User: What is the target, and where is its site?

Reply: It is small, acid-soluble spore protein I from Bacillaceae. The modelled site consists mostly of helices, with a short loop. Every structure and binding effect here is a computed estimate that only experiments could confirm.

User: The target sequence is: MNFNLRQAVLNNVTGSSQQQLEQTIVDAIQRNEEKMLPGLGVLFEVFWQHAEEQEKQHMLQTLETGLKQ

The starting binder, a nanobody numbered sequentially along its chain, is: EVQLVESGGRLVRTGGSLRLSCAASGYTASYPLMGWFRQAPGKEREVVAAISLSGDNIWYADSVKGRFTISRDNAKNTVYLQMNSLKPEDTAVYYCARLSALTVIGDTVGGVLYWGQGTQVTVSS

This is the structural model for those sequences.
């Protein structure tokens, strides 16, 4: 079982400021390495679990627009 | 621009101690995950230790557990590696590295975002 990845990422980012979180996300995207994608998924899960409905809807609209290419 | 600068590498005898420092420049905030790696002649780089932003989550390679201690001083944006009970097999170039927080610590060199230039540690008999 791969419960270790979710918890490892959470342990690594605990205490991060917004600036540090942005840095982490941008670095992963710019490195374009497939092994970092599951970690981005962990951050997205945290967002989804804590976001208000309007925040979720704005995110979904952005994703839908981006995926129509 | 991000720079990681290691210092403190030198020649020490077996059983001796040494402290390495890694200063990060170019940012005002400390990085979420930092690590120390080493590369002995003719070998691939291997992870030695890693430390989270809070300092509460620490990982060590089995070969160094109980002998090496990683720590950090976020006010100085500096990470340290205290090396005790040194052995000849610890001889290597030691690299400080900024790690992606989105990977499992200890699994891969591929989680490294930035490398320092390295500092030579030589342990004599």

What does Pro32→Ile + Gly111→Asp do to the binder?

Reply: These positions lie in the binding loops CDR1 and CDR3. The start has no reliable pose, so its contacts are unknown. The candidate ranks about the same and is not kept. Ile32 meets target Gln20 and Asp111 forms a salt bridge with target Lys35, without a net gain.

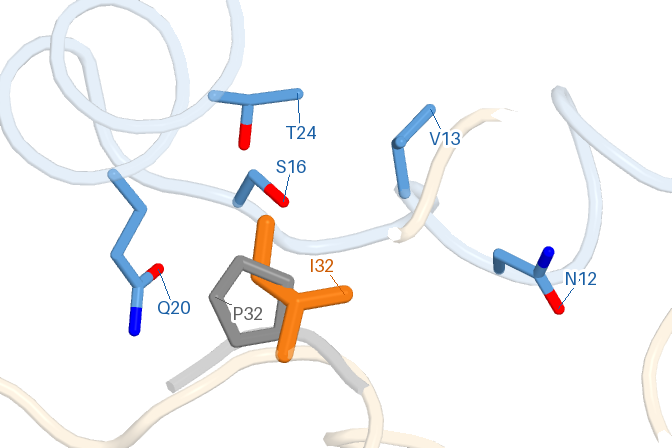
Pro32→Ile is shown with the old side chain gray, the new one orange, and target residues, including Val13 and Gln20, blue. Only one of the repeated predictions is pictured each time, with dashes for its possible hydrogen bonds; the text follows the consensus of the predictions, so the two can differ.

User: What about Ala29→Tyr + Ser30→Asn?

Reply: Neither CDR1 residue has known contacts. The ranking hardly moves, so the start remains the running best. The binder still cannot be placed with confidence.

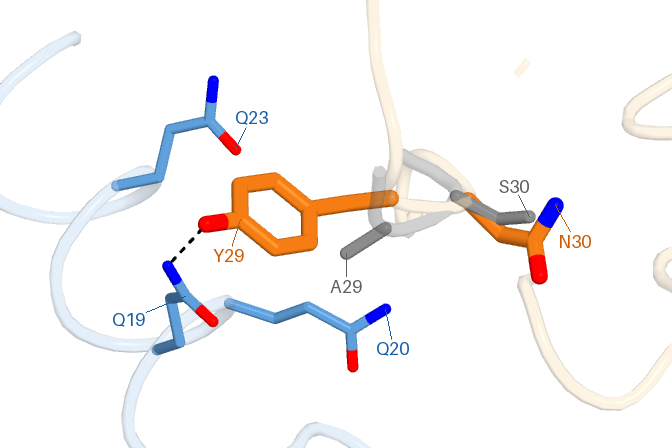
Ala29→Tyr + Ser30→Asn is shown with target Gln19, Gln20 and Gln23.

User: And Ser52→Asn, in CDR2?

Reply: Serine's partners are likewise unknown. This swap ranks level with the start and is dropped. The new amide hydrogen-bonds to the backbone of target Asn11 and rests against Asn12, apparently too little to anchor the binder.

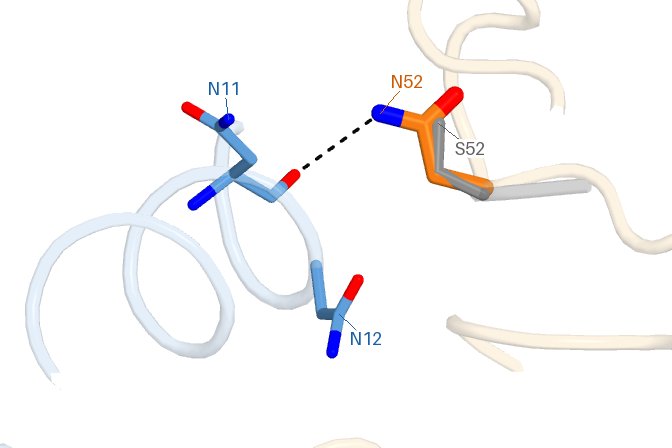
Ser52→Asn appears beside target Asn11 and Asn12.

User: How does Tyr31→Leu + Leu53→Val fare?

Reply: These CDR1 and CDR2 residues have no established partners. The rank is essentially unchanged, and the start stays. Leu31 only grazes target Gln20, while Val53 skims the region around the target's Thr14–Ser16 loop.

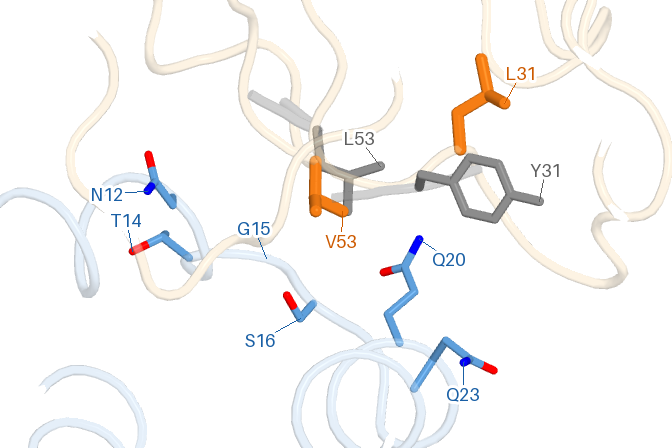
Tyr31→Leu + Leu53→Val is shown with target Thr14, Gly15, Ser16 and Gln20.

User: What about Leu53→Val + Val104→Pro?

Reply: Val104 is in CDR3 and, like Leu53, has no defined contacts. This candidate ranks higher and becomes the running best. Val53 settles against target Gly15, and Pro104 against target Leu5 and Ala8. Proline may stiffen CDR3 into a suitable shape, though it is never tried alone.

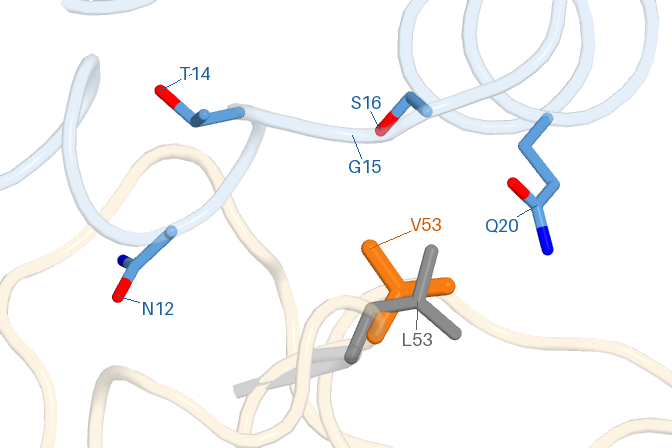
Leu53→Val appears with target Asn12, Gly15 and Gln20.

User: And Leu33→Trp + Ser52→Val?

Reply: Leu33 in CDR1 leans on target Asn12, and Ser52 brushes target Asn11 and Asn12. The pair is expected to hurt and is discarded. The pose becomes uncertain, perhaps because bulkier, greasier side chains crowd these polar residues.

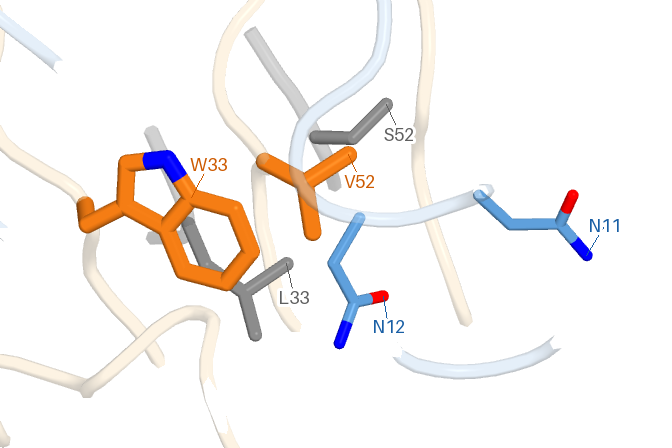
Leu33→Trp + Ser52→Val is shown with target Asn11 and Asn12.

User: What does Leu113→Val do?

Reply: Leu113 in CDR3 lies against target Asp27 and Arg31. The swap makes little difference and is not adopted. Valine touches only Asp27, but a new backbone hydrogen bond from binder Gly110 to Arg31 may compensate.

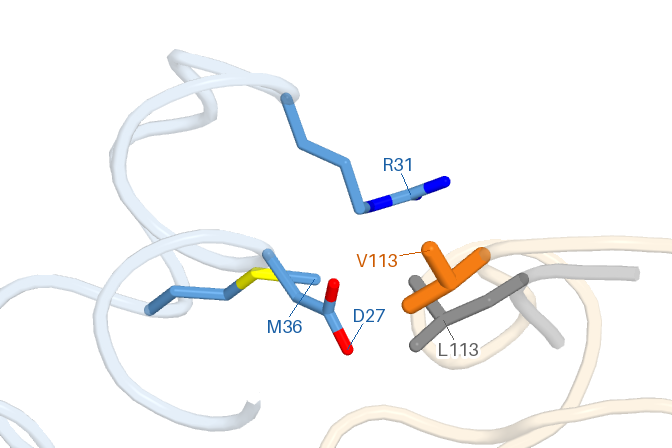
Leu113→Val appears with target Asp27, Arg31 and Met36.

User: And Arg98→Lys?

Reply: Arg98 in CDR3 forms a salt bridge with target Asp27. The candidate ranks about level, so arginine stays. Lysine makes the same bridge, suggesting that either positive side chain serves.

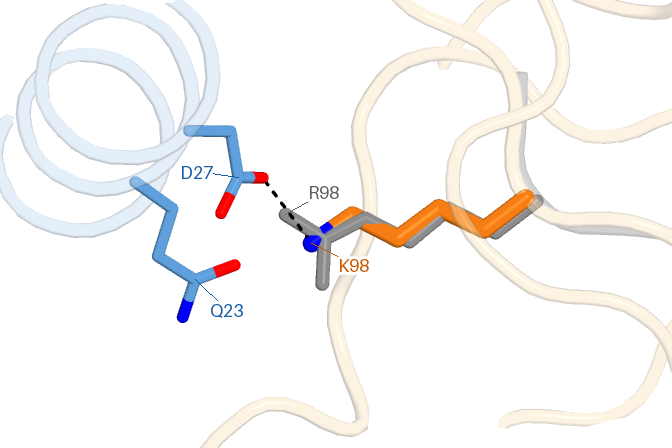
Arg98→Lys is shown with target Gln23 and Asp27.

User: How about Ala101→Pro + Leu113→Trp?

Reply: In CDR3, the backbone of Ala101 hydrogen-bonds to target Asn12, while Leu113 touches target Asp27 and Arg31. Together the swaps are expected to help, and both join the running best. Pro101 keeps the bond and adds contact with target Val13 and Thr24. Trp113 spreads across target Thr24, Asp27, Ala28, Arg31 and Met36, with a backbone hydrogen bond to Arg31. Binder Tyr31 also bonds to Asp27, and binder Thr103 reaches Met36. A rigid ring and a broad aromatic face probably cover the helices more fully, but their contributions cannot be separated.

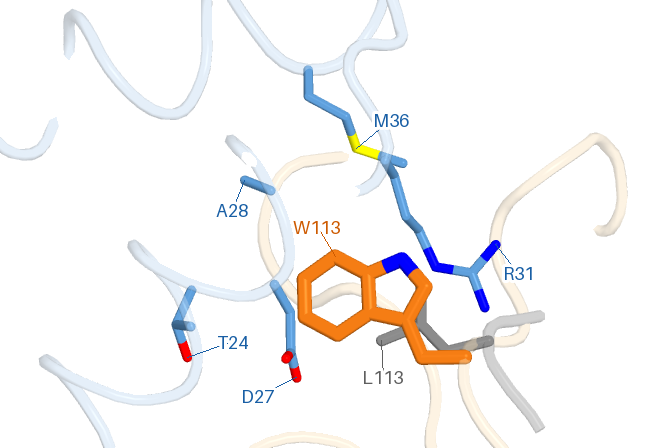
Leu113→Trp appears with target Thr24, Asp27, Ala28, Arg31 and Met36.

User: What about Ser54→Leu + Ser100→Val?

Reply: Ser54 in CDR2 grazes target Thr14, and Ser100 in CDR3 rests on target Met36. This candidate ranks lower, so both serines stay. Leu54 gains contact with Thr14 and Gly15, and Val100 still meets Met36, but binder Thr103 and Trp113 lose that methionine. Branched valine may be displacing its neighbours.

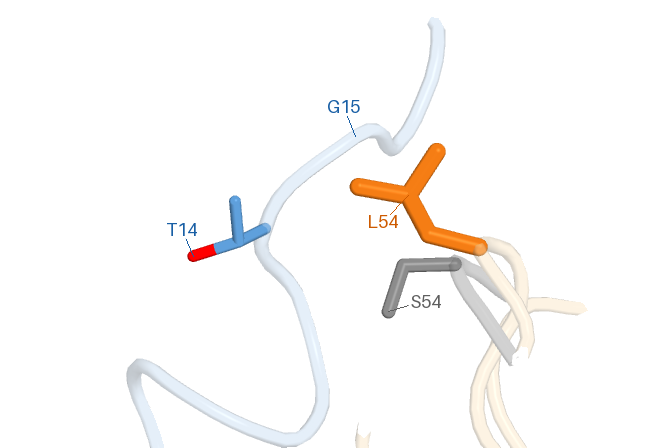
Ser54→Leu is shown with target Thr14 and Gly15.

User: And Leu102→Tyr?

Reply: Leu102 in CDR3 nestles among target Thr24, Met36, Gly39, Leu40 and Leu43. Tyrosine is expected to hurt and is not kept. It hydrogen-bonds to the Thr24 backbone and reaches target Ala28 but loses Leu43, while binder Thr103, Pro104 and Trp113 all shed contacts. The longer, polar-tipped ring seems to fit this largely hydrophobic pocket poorly.

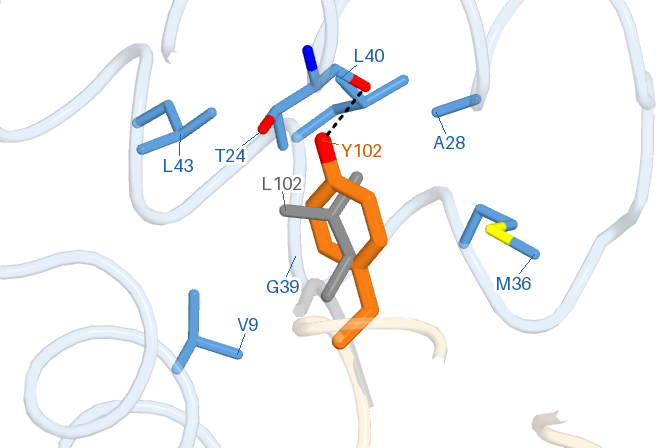
Leu102→Tyr appears with target Thr24, Met36, Gly39, Leu40 and Leu43.

User: What does Pro32→Val do?

Reply: Pro32 sits against target Gln20. Valine ranks higher and enters the running best. It keeps Gln20 and adds target Val13, a hydrophobic contact that may outweigh the lost hydrogen bond between binder Tyr31 and target Asp27. Isoleucine brings no gain here in the earlier candidate, but that one has a different CDR3.

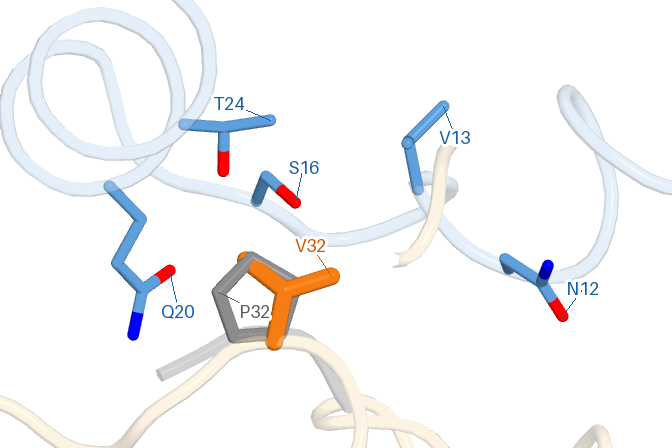
Pro32→Val is shown with target Val13, Gln20 and Thr24.

User: How about Ser100→Leu + Leu102→Ile?

Reply: Ser100 touches target Met36, and Leu102 occupies the pocket by target Leu40 and Leu43. The pair ranks far lower and is rejected. No dependable pose remains. Added bulk at 100, altered branching at 102, or both may stop CDR3 from seating.

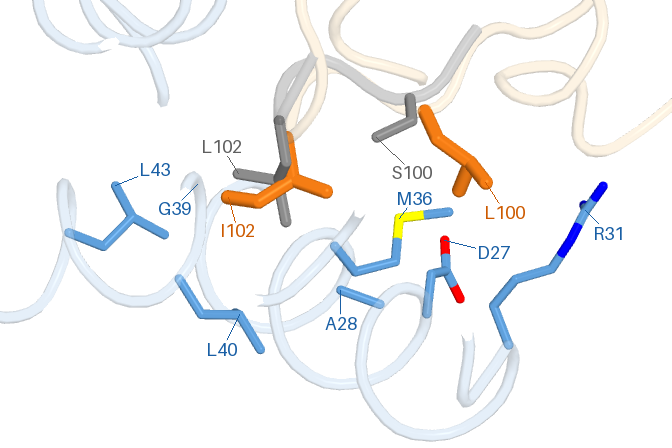
Ser100→Leu + Leu102→Ile appears with target Met36, Gly39, Leu40 and Leu43.

User: And Pro104→Leu + Ile105→Val?

Reply: Pro104 contacts target Leu5 and Ala8, while its CDR3 neighbour Ile105 just brushes target Asn12. These swaps are expected to hurt badly, and neither is kept. Val105 still brushes Asn12, but Leu104 loses Ala8. Binder Gly110 loses its backbone bond to target Lys35, although binder Asn57 gains a bond to the backbone of target Asn11. Removing proline may loosen the loop.

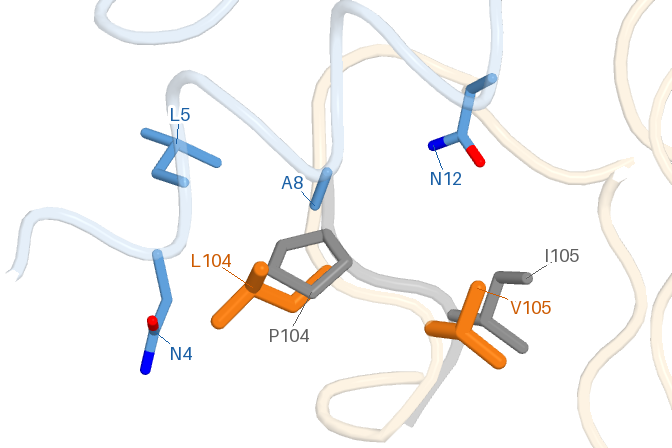
Pro104→Leu + Ile105→Val is shown with target Leu5, Ala8 and Asn12.

User: What about Ser30→Gly?

Reply: Ser30 makes only glancing contact with target Gln20. The ranking holds steady, and serine stays. Glycine's backbone hydrogen-bonds to Gln20, so the side chain appears dispensable.

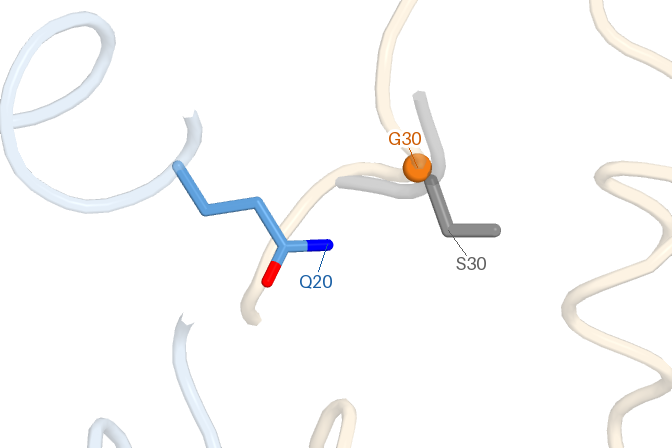
Ser30→Gly appears beside target Gln20.

User: What does Ile105→Asn do?

Reply: Ile105 scarcely reaches target Asn12. Asparagine ranks lower and is dropped. The pose shifts, leaving Asn105 grazing target Phe3 and binder Tyr31 against target Gln19 and Gln20. Binder Asn57 and Thr103 lose hydrogen bonds to Asn12, as does binder Gly110 to target Lys35. Isoleucine may therefore support the loop's shape despite its slight contact.

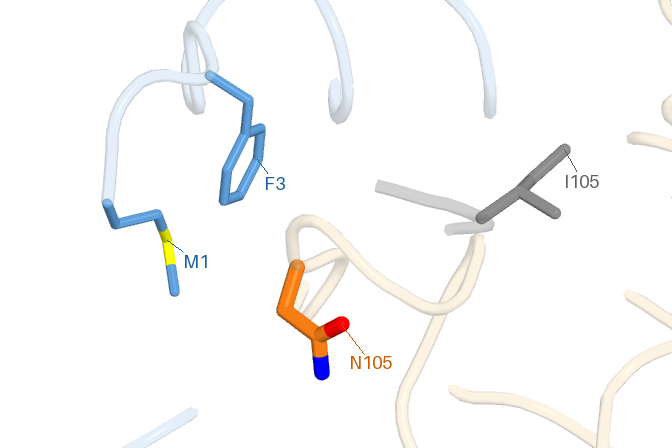
Ile105→Asn is shown with target Met1 and Phe3, the old binder laid onto the new pose.

User: And Val53→Leu?

Reply: Val53 now lightly touches the target's Thr14–Ser16 loop and Gln20. Restoring leucine is expected to hurt, so valine stays. Leucine presses on Gln20 but leaves the loop, suggesting that the shorter side chain fits this pose better.

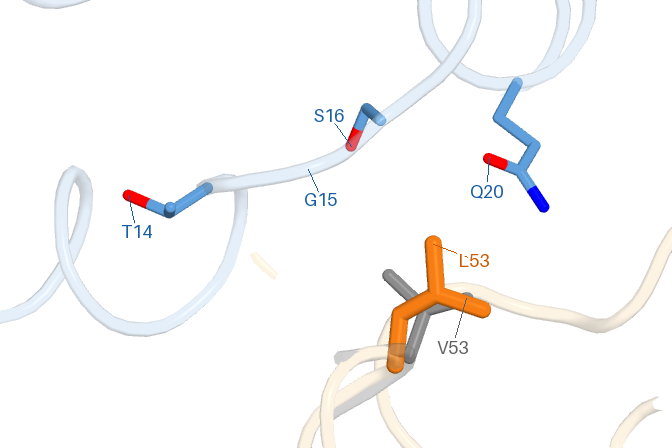
Val53→Leu appears with target Thr14, Gly15, Ser16 and Gln20.

User: How about Thr103→Leu?

Reply: Thr103 in CDR3 rests on target Lys35, and its backbone hydrogen-bonds to target Asn12. The candidate ranks higher and becomes the running best. Leucine retains both interactions and adds target Met36, probably a better match for a nonpolar side chain.

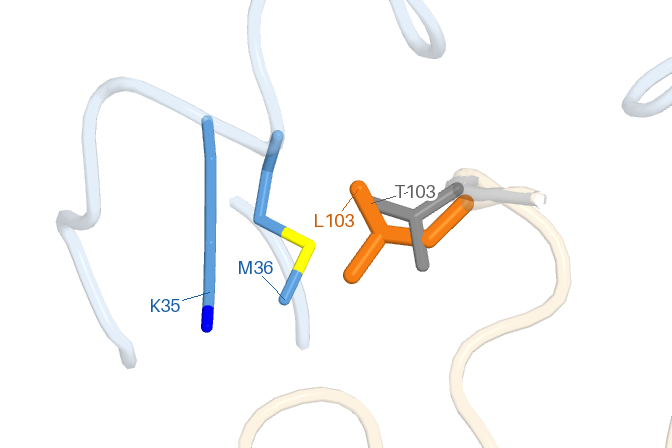
Thr103→Leu is shown with target Lys35 and Met36.

User: Which design is best overall?

Reply: It carries Pro32→Val + Leu53→Val + Ala101→Pro + Thr103→Leu + Val104→Pro + Leu113→Trp. It ranks far higher than the start, with a moderately confident predicted interface.

Its sequence is: EVQLVESGGRLVRTGGSLRLSCAASGYTASYVLMGWFRQAPGKEREVVAAISVSGDNIWYADSVKGRFTISRDNAKNTVYLQMNSLKPEDTAVYYCARLSPLLPIGDTVGGVWYWGQGTQVTVSS

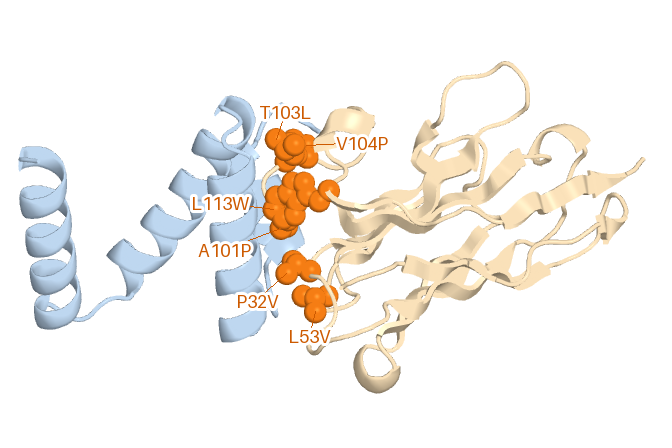
The final complex shows the target pale blue, the binder pale orange, and side chains that differ from the start as orange spheres.

User: What does this target want from a binder?

Reply: The predictions favor a firm, largely hydrophobic CDR3 against the target's helices: prolines at 101 and 104, Leu102 in the pocket, Leu103 on target Met36, and the broad ring of Trp113. Compact valines suit binder positions 32 and 53. Polar contacts complete the fit, with a positive residue at 98 for target Asp27, and hydrogen bonds to target Asn12 from binder Asn57 and the CDR3 backbone.

They disfavor tyrosine at 102, asparagine at 105 and leucine at 53. Extra bulk at 33, 52, 54 or 100 and loss of Pro104 also look risky, though that evidence comes only from paired swaps.